Student: The target is a bacterial N-acyl homoserine lactonase family protein: MSVTAELHDHRTSAAEHVPQGVRLHMFECGTLQCHLENIKMNQGLGEEYEIPVPWFLVEHPAGLIVIDGGNAAECADDPRAHWGEICDVYWPEMTPEQACVPAMKAAGFDPGEVRYVLQSHLHLDHTGALGAIDQFPNAEVIATRTEYDYAFAPDWFAAGGYIQKDFNKPGVPWSLLEDTEDGYDVFGDGTIRCWRTPGHSPGHQSFEVTLPNSGAMLLTVDAAYTVDHWEEKALPGFLASVVDTVRSVKKLHRLARRSGATVVTGHDPDTWPTFRHSPEAYD

The starting minibinder is: GFTPLSEEKKEKLDKLEEEFKKKYPELYEKLIKLKNDPELNEVIVEFNLKNGYTEEEIKEMQRQRFLHLFKLFVPFEIGFEEPDKLKKNFN

Here is the predicted structure of the unmutated complex.
């Protein structure tokens, strides 16, 4: 076997031998109203901007995965009571039906079948499933230890993005990934990998979902907010480390080239409407 | 894109900065340190040079970055009028 054929076999064979019944569902948990400079550093000071709040569900023969889950359900009623002062920076616009649990039930999914809740990080618009973790009786919550440690004791400039009541509570079944576990293979069959992409937050991770027919889907989450961030034309308006942010975007480009992935950025109002949203899916 | 500040906006923000410095001197000093972080500045400058901005434009960007950071953190400290502006567009 040639070296070229062997390397190709490792990547192509994994995708070609992905179990049937693996599907990716994309959901929108409303939007965030903010300013453009919150998203794109140094662009449009005071200019109004609206971004989608995506979250994802993966069907797998071994169980369901929920990725993040969007805004807390409480934000459909009284966002200021739940988020507090961060509402002066980001205002969530959502209906009760767009909250993670109602939305997945309406799409025909049983929260009791969720085996994992994967957290990209622990910011306010990514803890919708975690805030409702008591409705997922059989799930473990996977996050990086670095993000966990930071969220429980954040720097002053980051604290407003961490809504303690969503995650700092007893009984959360944490399963924390260590720094040595980059590319963590959740089911052991290559279908879902957690890739470390620090910068936006210290322990941020992005996800690679490998589907039998659609191939690899690379969910950057907040490592790259929009196509402009993916194309290195913008920096995030909020970040923990600019060096890490730049390195993480370059890492994601290498991963995308290696797998031929379709890239889904974190909060892009221009490209998000072009993807299939539940009840449609990728398989 | 990048847009320079109007004179009216500059004057308003100068006044707010003075009030912030007086009311929250420790937070002000932390923000100045964050703005002046050498690693942050070097990477941001290089990034913007690669995207075709001039050194003069980048200097104004760094000045506006401080104003953005001020706006980001003021609601947590004093509950500022930025919420009224956001709510205006939702109603």
């Amino acid at each position: 076997m040639s070296v070229t054929a062997e390397l190709h076999d490792h990547r192509t064979s994994a995708a070609e031998h992905v179990p049937q019944g693996v599907r990716l569902h994309m959901f929108e948990c409303g939007t965030l109203q903010c300013h453009l400079e919150n998203i794109k550093m140094n662009q449009g000071l005071g200019e109004e901007y609206e971004i989608p709040v995506p979250w994802f569900l993966v069907e797998h023969p071994a169980g369901l995965i929920v990725i993040d889950g969007g805004n807390a359900a409480e934000c459909a009623d009284d966002p200021r009571a739940h988020w507090g002062e961060i509402c002066d920076v980001y205002w969530p616009e959502m209906t009760p039906e767009q909250a993670c649990v109602p939305a997945m039930k309406a799409a025909g999914f049983d929260p009791g079948e969720v085996r994992y809740v994967l957290q990209s990080h622990l910011h306010l618009d990514h803890t919708g499933a975690l805030g409702a973790i008591d409705q997922f009786p059989n799930a473990e919550v996977i996050a990086t230890r670095t993000e966990y440690d930071y969220a429980f004791a954040p720097d002053w400039f980051a604290a407003g993005g961490y809504i303690q009541k969503d995650f700092n509570k007893p009984g959360v079944p944490w399963s924390l990934l260590e720094d040595t576990e980059d590319g963590y293979d959740v089911f052991g069959d290559g279908t879902i990998r957690c890739w470390r992409t620090p910068g936006h937050s210290p322990g941020h991770q992005s996800f690679e979902v490998t589907l039998p027919n659609s191939g690899a889907m690379l969910l950057t989450v907040d490592a790259a907010y929009t196509v402009d961030h993916w194309e290195e034309k913008a920096l995030p308006g909020f970040l923990a480390s600019v060096v890490d942010t730049v390195r993480s975007v370059k890492k994601l480009h290498r991963l995308a080239r290696r797998s031929g992935a379709t890239v889904v950025t974190g909060h892009d109002p221009d490209t998000w409407p072009t993807f299939r949203h539940s009840p449609e899916a990728y398989d | 894109g990048f847009t320079p500040l109007s004179e009216e906006k500059k004057e308003k923000l100068d006044k707010l900065e003075e009030e912030f410095k007086k009311k929250y001197p420790e937070l002000y000093e932390k923000l100045i340190k964050l703005k002046n972080d050498p690693e942050l500045n070097e990477v941001i400058v290089e990034f913007n040079l690669k995207n075709g901005y001039t050194e003069e434009e980048i200097k104004e960007m760094q000045r506006q970055r401080f104003l953005h950071l001020f706006k980001l953190f003021v609601p947590f400290e004093i509950g500022f009028e930025e919420p009224d502006k956001l709510k205006k567009n939702f109603n």

All structures and binding effects here are computed, not measured.

In the first trial, is P75H likely to hurt the interaction? P75, in binder helix 4, rests against target D88.

Tutor: Yes, it is predicted to weaken binding. The histidine adds a hydrogen bond to target D88, but binder H68 loses contact with target G237. Replacing the rigid proline may disturb the helix more than the new bond repays.

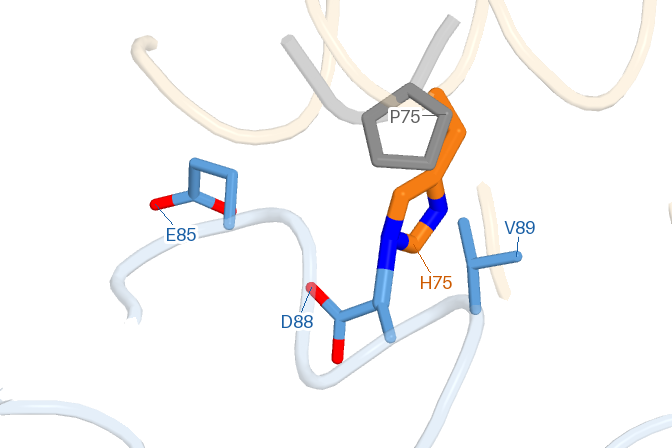
P75H is shown near target E85, D88 and V89, with the old side chain gray, the new one orange and target residues blue. Dashes in these pictures mark polar contacts in a single prediction; the text goes by what most predictions agree on, which may be fewer bonds.

Student: Is N51Y/R65S/F76W tolerated without loss of affinity? Binder N51 and R65 hydrogen-bond to the target backbone at E232 and G237, respectively. R65 also touches target M41, and F76 covers target E85, I86 and G160.

Tutor: No, predicted affinity drops sharply, and the binder cannot be placed reliably. Serine lacks arginine's reach, and the larger rings may crowd their sites, but these effects cannot be separated.

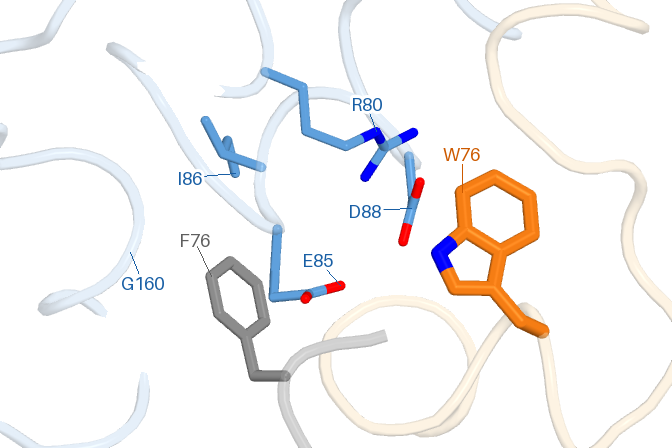
F76W is overlaid on the parent's pose near target E85, I86 and G160.

Student: What happens to affinity with L40F/F47Y/R65K? This changes R65 again, plus two helix 3 residues: L40 touches target V242, and F47 lies along target loop residues E232 to L235.

Tutor: Predicted affinity falls steeply, again with no dependable pose. Lysine keeps the positive charge, so arginine's length and hydrogen-bonding geometry may matter, though either aromatic change could also be responsible.

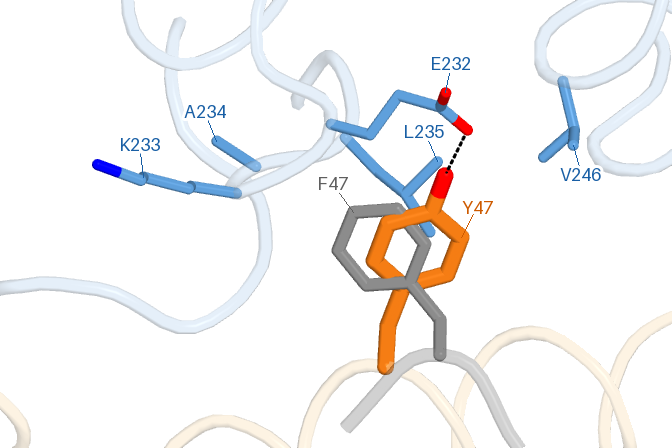
F47Y is shown with target E232 to L235 and V246.

Student: Is F90W likely to hurt? F90, in binder helix 5, has no lasting target contact.

Tutor: No, predicted binding stays about the same. Tryptophan finds no stable partner either, which probably explains the indifference, although binder P83 loses its contact with target D88.

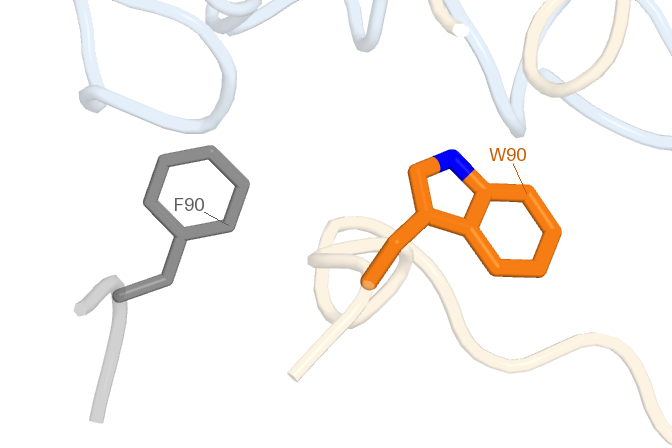
F90W is shown with the parent overlaid on the new pose and no target residue nearby.

Student: Is P83A tolerated? This helix 5 proline sits against target D88.

Tutor: Yes, and predicted affinity even improves, so this becomes the parent. Alanine makes no steady contact, but binder L72 and F73 gain target F238, and F76 gains target V89. Binder R65 and K71 lose their hydrogen bonds to target G237 and H35, and P75 leaves target D88. Removing the proline may let helix 4 settle into better hydrophobic packing.

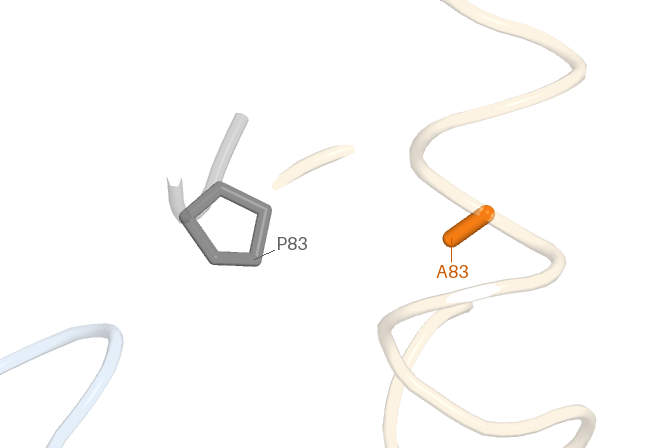
P83A is shown with the earlier binder overlaid on the new pose and no target residue nearby.

Student: What happens to affinity with V43T/Q64M/K71H? Binder V43 touches target V242, Q64 grazes target L45, and K71 forms a salt bridge with target E37.

Tutor: Predicted affinity falls. Binder T43 touches target V242 and V243, and M64 meets target L45, but the salt bridge disappears and binder L72 leaves target F238. Losing the charge pair and placing a hydroxyl among valines are both plausible costs.

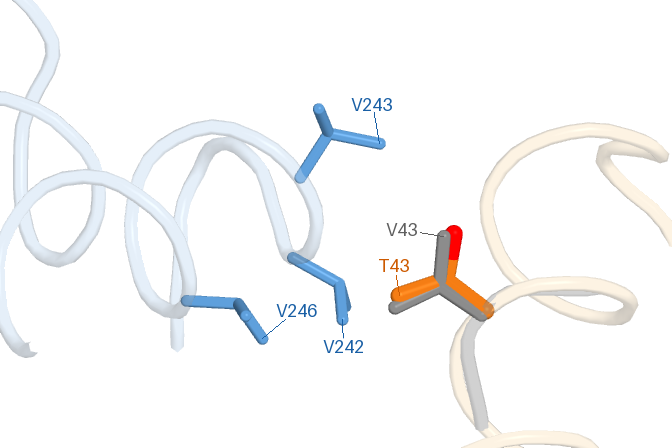
V43T is shown beside target V242, V243 and V246.

Student: Is L34K/L67T/F76Y likely to hurt? L34, in binder helix 2, touches target F157, L67 meets target L45, and F76 now covers target E85, I86 and V89.

Tutor: Yes, binding is predicted to suffer badly. K34 and T67 keep their partners, while Y76 contacts target I86 and G160. Binder H68 loses its hydrogen bond to the backbone of target E37. All three changes bring polar groups to largely hydrophobic contacts, where shedding water is probably costly.

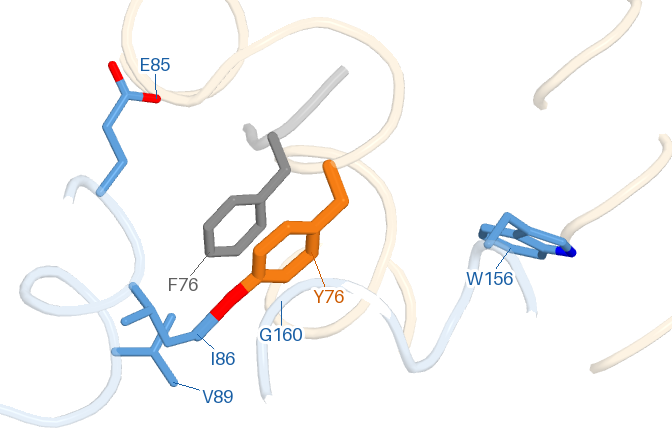
F76Y is shown among target E85, I86, V89, W156 and G160.

Student: Is F47Y/N51Q tolerated? Binder F47 lines target E232 to L235, and N51 bonds to that loop's backbone at E232.

Tutor: Yes, with predicted affinity essentially unchanged, so the parent stays. Y47 keeps the loop contacts, and Q51 touches target K233 and hydrogen-bonds to target Q43 and D228. Binder L40 gains target M41, and V43 gains target L235 and V246. Binder H68 loses its bond to target E37 and its contact with target G237, perhaps cancelling those gains.

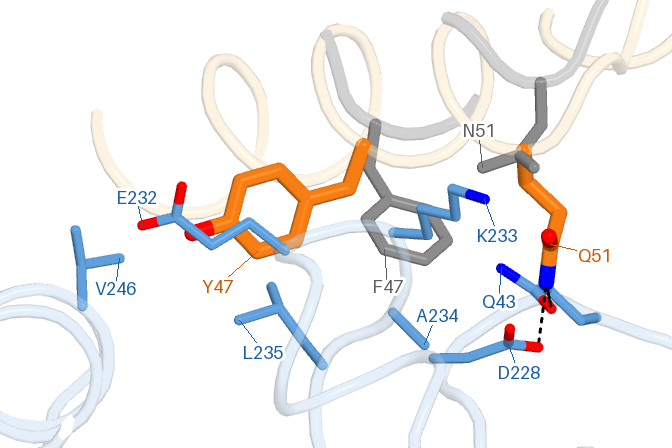
F47Y/N51Q is shown near target Q43, D228 and E232 to L235, with the parent overlaid on the new pose.

Student: What happens to affinity with E39L/F90R? E39, in binder helix 3, leans on target V243, while F90 has no regular partner.

Tutor: Predicted affinity falls sharply. L39 still touches target V243 and R90 stays unengaged, but the binder shifts: L34, L67 and F76 lose target F157, L45 and V89, respectively, despite gains elsewhere. Both changes make the binder more positive, which might contribute, but the local contacts do not explain the shift.

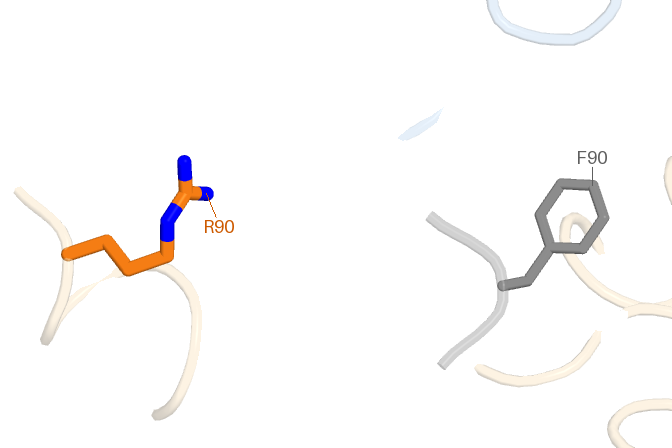
F90R is shown with the parent overlaid on the new pose and no target residue nearby.

Student: Is F47Y/L67F/L72M likely to hurt? These binder residues touch the target's E232 to L235 loop, L45 and F238, respectively.

Tutor: No, the modelled interaction is about as strong, and the parent is kept. Each replacement retains its partners, probably because it stays aromatic or hydrophobic. Binder L40 and V43 again pack more widely, while N51 and H68 lose hydrogen bonds to the target backbone.

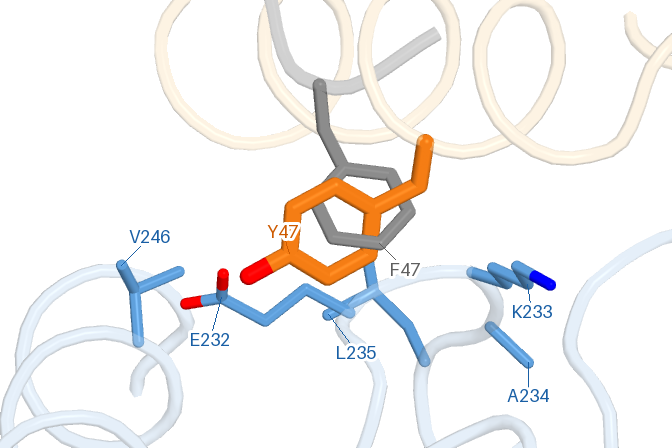
F47Y is shown alongside target E232 to L235 and V246.

Student: Is T3V/N51Q tolerated? T3, in the binder's N-terminal loop, has no settled contact, and N51 bonds to the backbone of target E232.

Tutor: Yes, predicted affinity is about unchanged, and neither change is carried forward. Q51 keeps that bond and touches target K233. V3 only brushes target G44 and L45, and binder L5 also reaches target L45. These additions may be too light to matter.

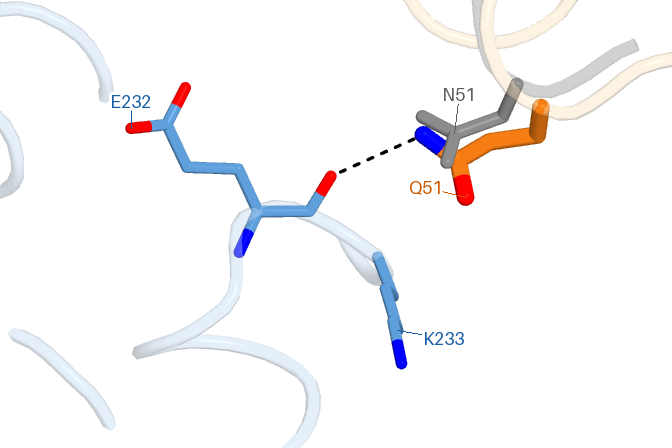
N51Q is shown beside target E232 and K233.

Student: What happens to affinity with T3V/I32M/F47Y? Binder T3 and helix 2 residue I32 lack steady contacts, while F47 lines target E232 to L235.

Tutor: Predicted affinity rises, making this the parent. V3 now packs against target G44 and L45, Y47 holds the loop, and M32 has no stable partner. Binder L5, L40 and V43 gain target L45, M41 and L235, respectively. This packing may outweigh L67 leaving target L45, and N51 and H68 losing their bonds to the target backbone. No single change can take the credit.

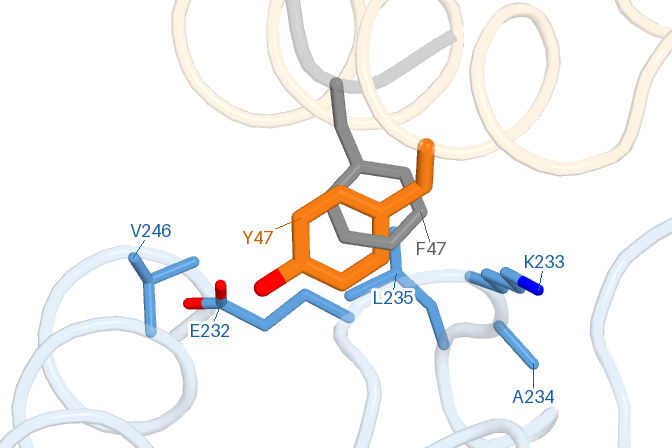
F47Y is shown against target E232 to L235 and V246.

Student: Is F76Y/F80Q likely to hurt? Binder F76 covers target E85, I86 and V89, and F80, in helix 5, touches target E85 and D88.

Tutor: Yes, predicted binding weakens. Y76 touches only target G160, and Q80 keeps only target D88. Despite its acidic residues, this target helix seems to prefer nonpolar rings against it.

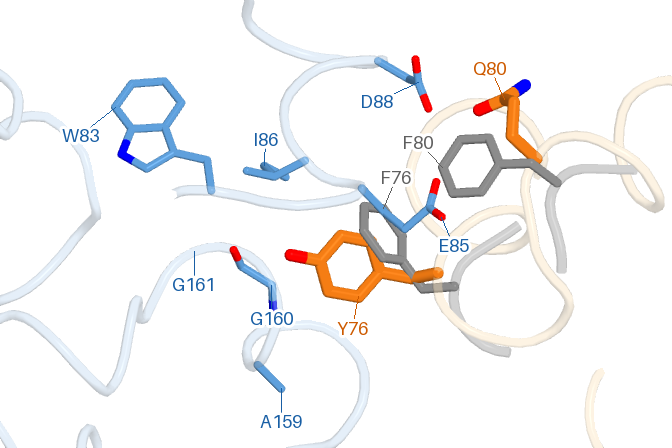
F76Y/F80Q is shown near target E85, I86, D88 and G160.

Student: Is N51Q/Q62K tolerated? Binder N51 now just touches target K233, and Q62, in helix 4, has no persistent contact.

Tutor: Yes, and predicted affinity even improves, so both changes are kept. Q51 still touches target K233 and K62 finds no steady partner, so the contacts do not explain the gain. Glutamine suits a helix better than asparagine, but earlier trials containing N51Q come out level.

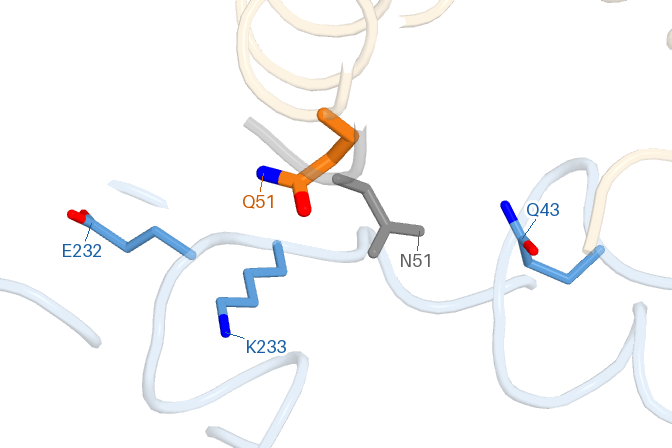
N51Q is shown with target Q43, E232 and K233.

Student: Which design is best overall?

Tutor: The one carrying T3V/I32M/F47Y/N51Q/Q62K/P83A, predicted to bind far better than the start, with a confidently modelled interface: GFVPLSEEKKEKLDKLEEEFKKKYPELYEKLMKLKNDPELNEVIVEYNLKQGYTEEEIKEMKRQRFLHLFKLFVPFEIGFEEADKLKKNFN

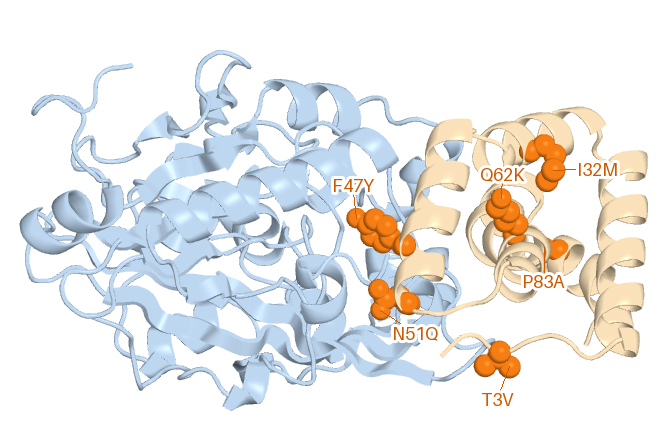
The final complex shows the target in pale blue and the binder in pale orange, with changed side chains as orange spheres.

Student: What does this target want from a binder?

Tutor: The predictions favor broad hydrophobic packing. On helix 3, aliphatic L40 and V43 cover target M41, L235, V242 and V246, and an aromatic ring at binder position 47 lines the target's E232 to L235 loop. Binder L27, L34 and F73 gather around target W156 and F157, nonpolar V3 and L5 meet target L45, and phenylalanines at binder positions 76 and 80 cover the target's E85 to V89 helix.

They also favor keeping binder K71 paired with target E37 and R65 against target M41, with proline at binder position 75 but alanine at 83. They disfavor polar replacements at hydrophobic contacts, larger rings at binder position 76, and E39L/F90R. Only the two proline preferences rest on isolated changes; the others are inferred from combined changes and modelled contacts.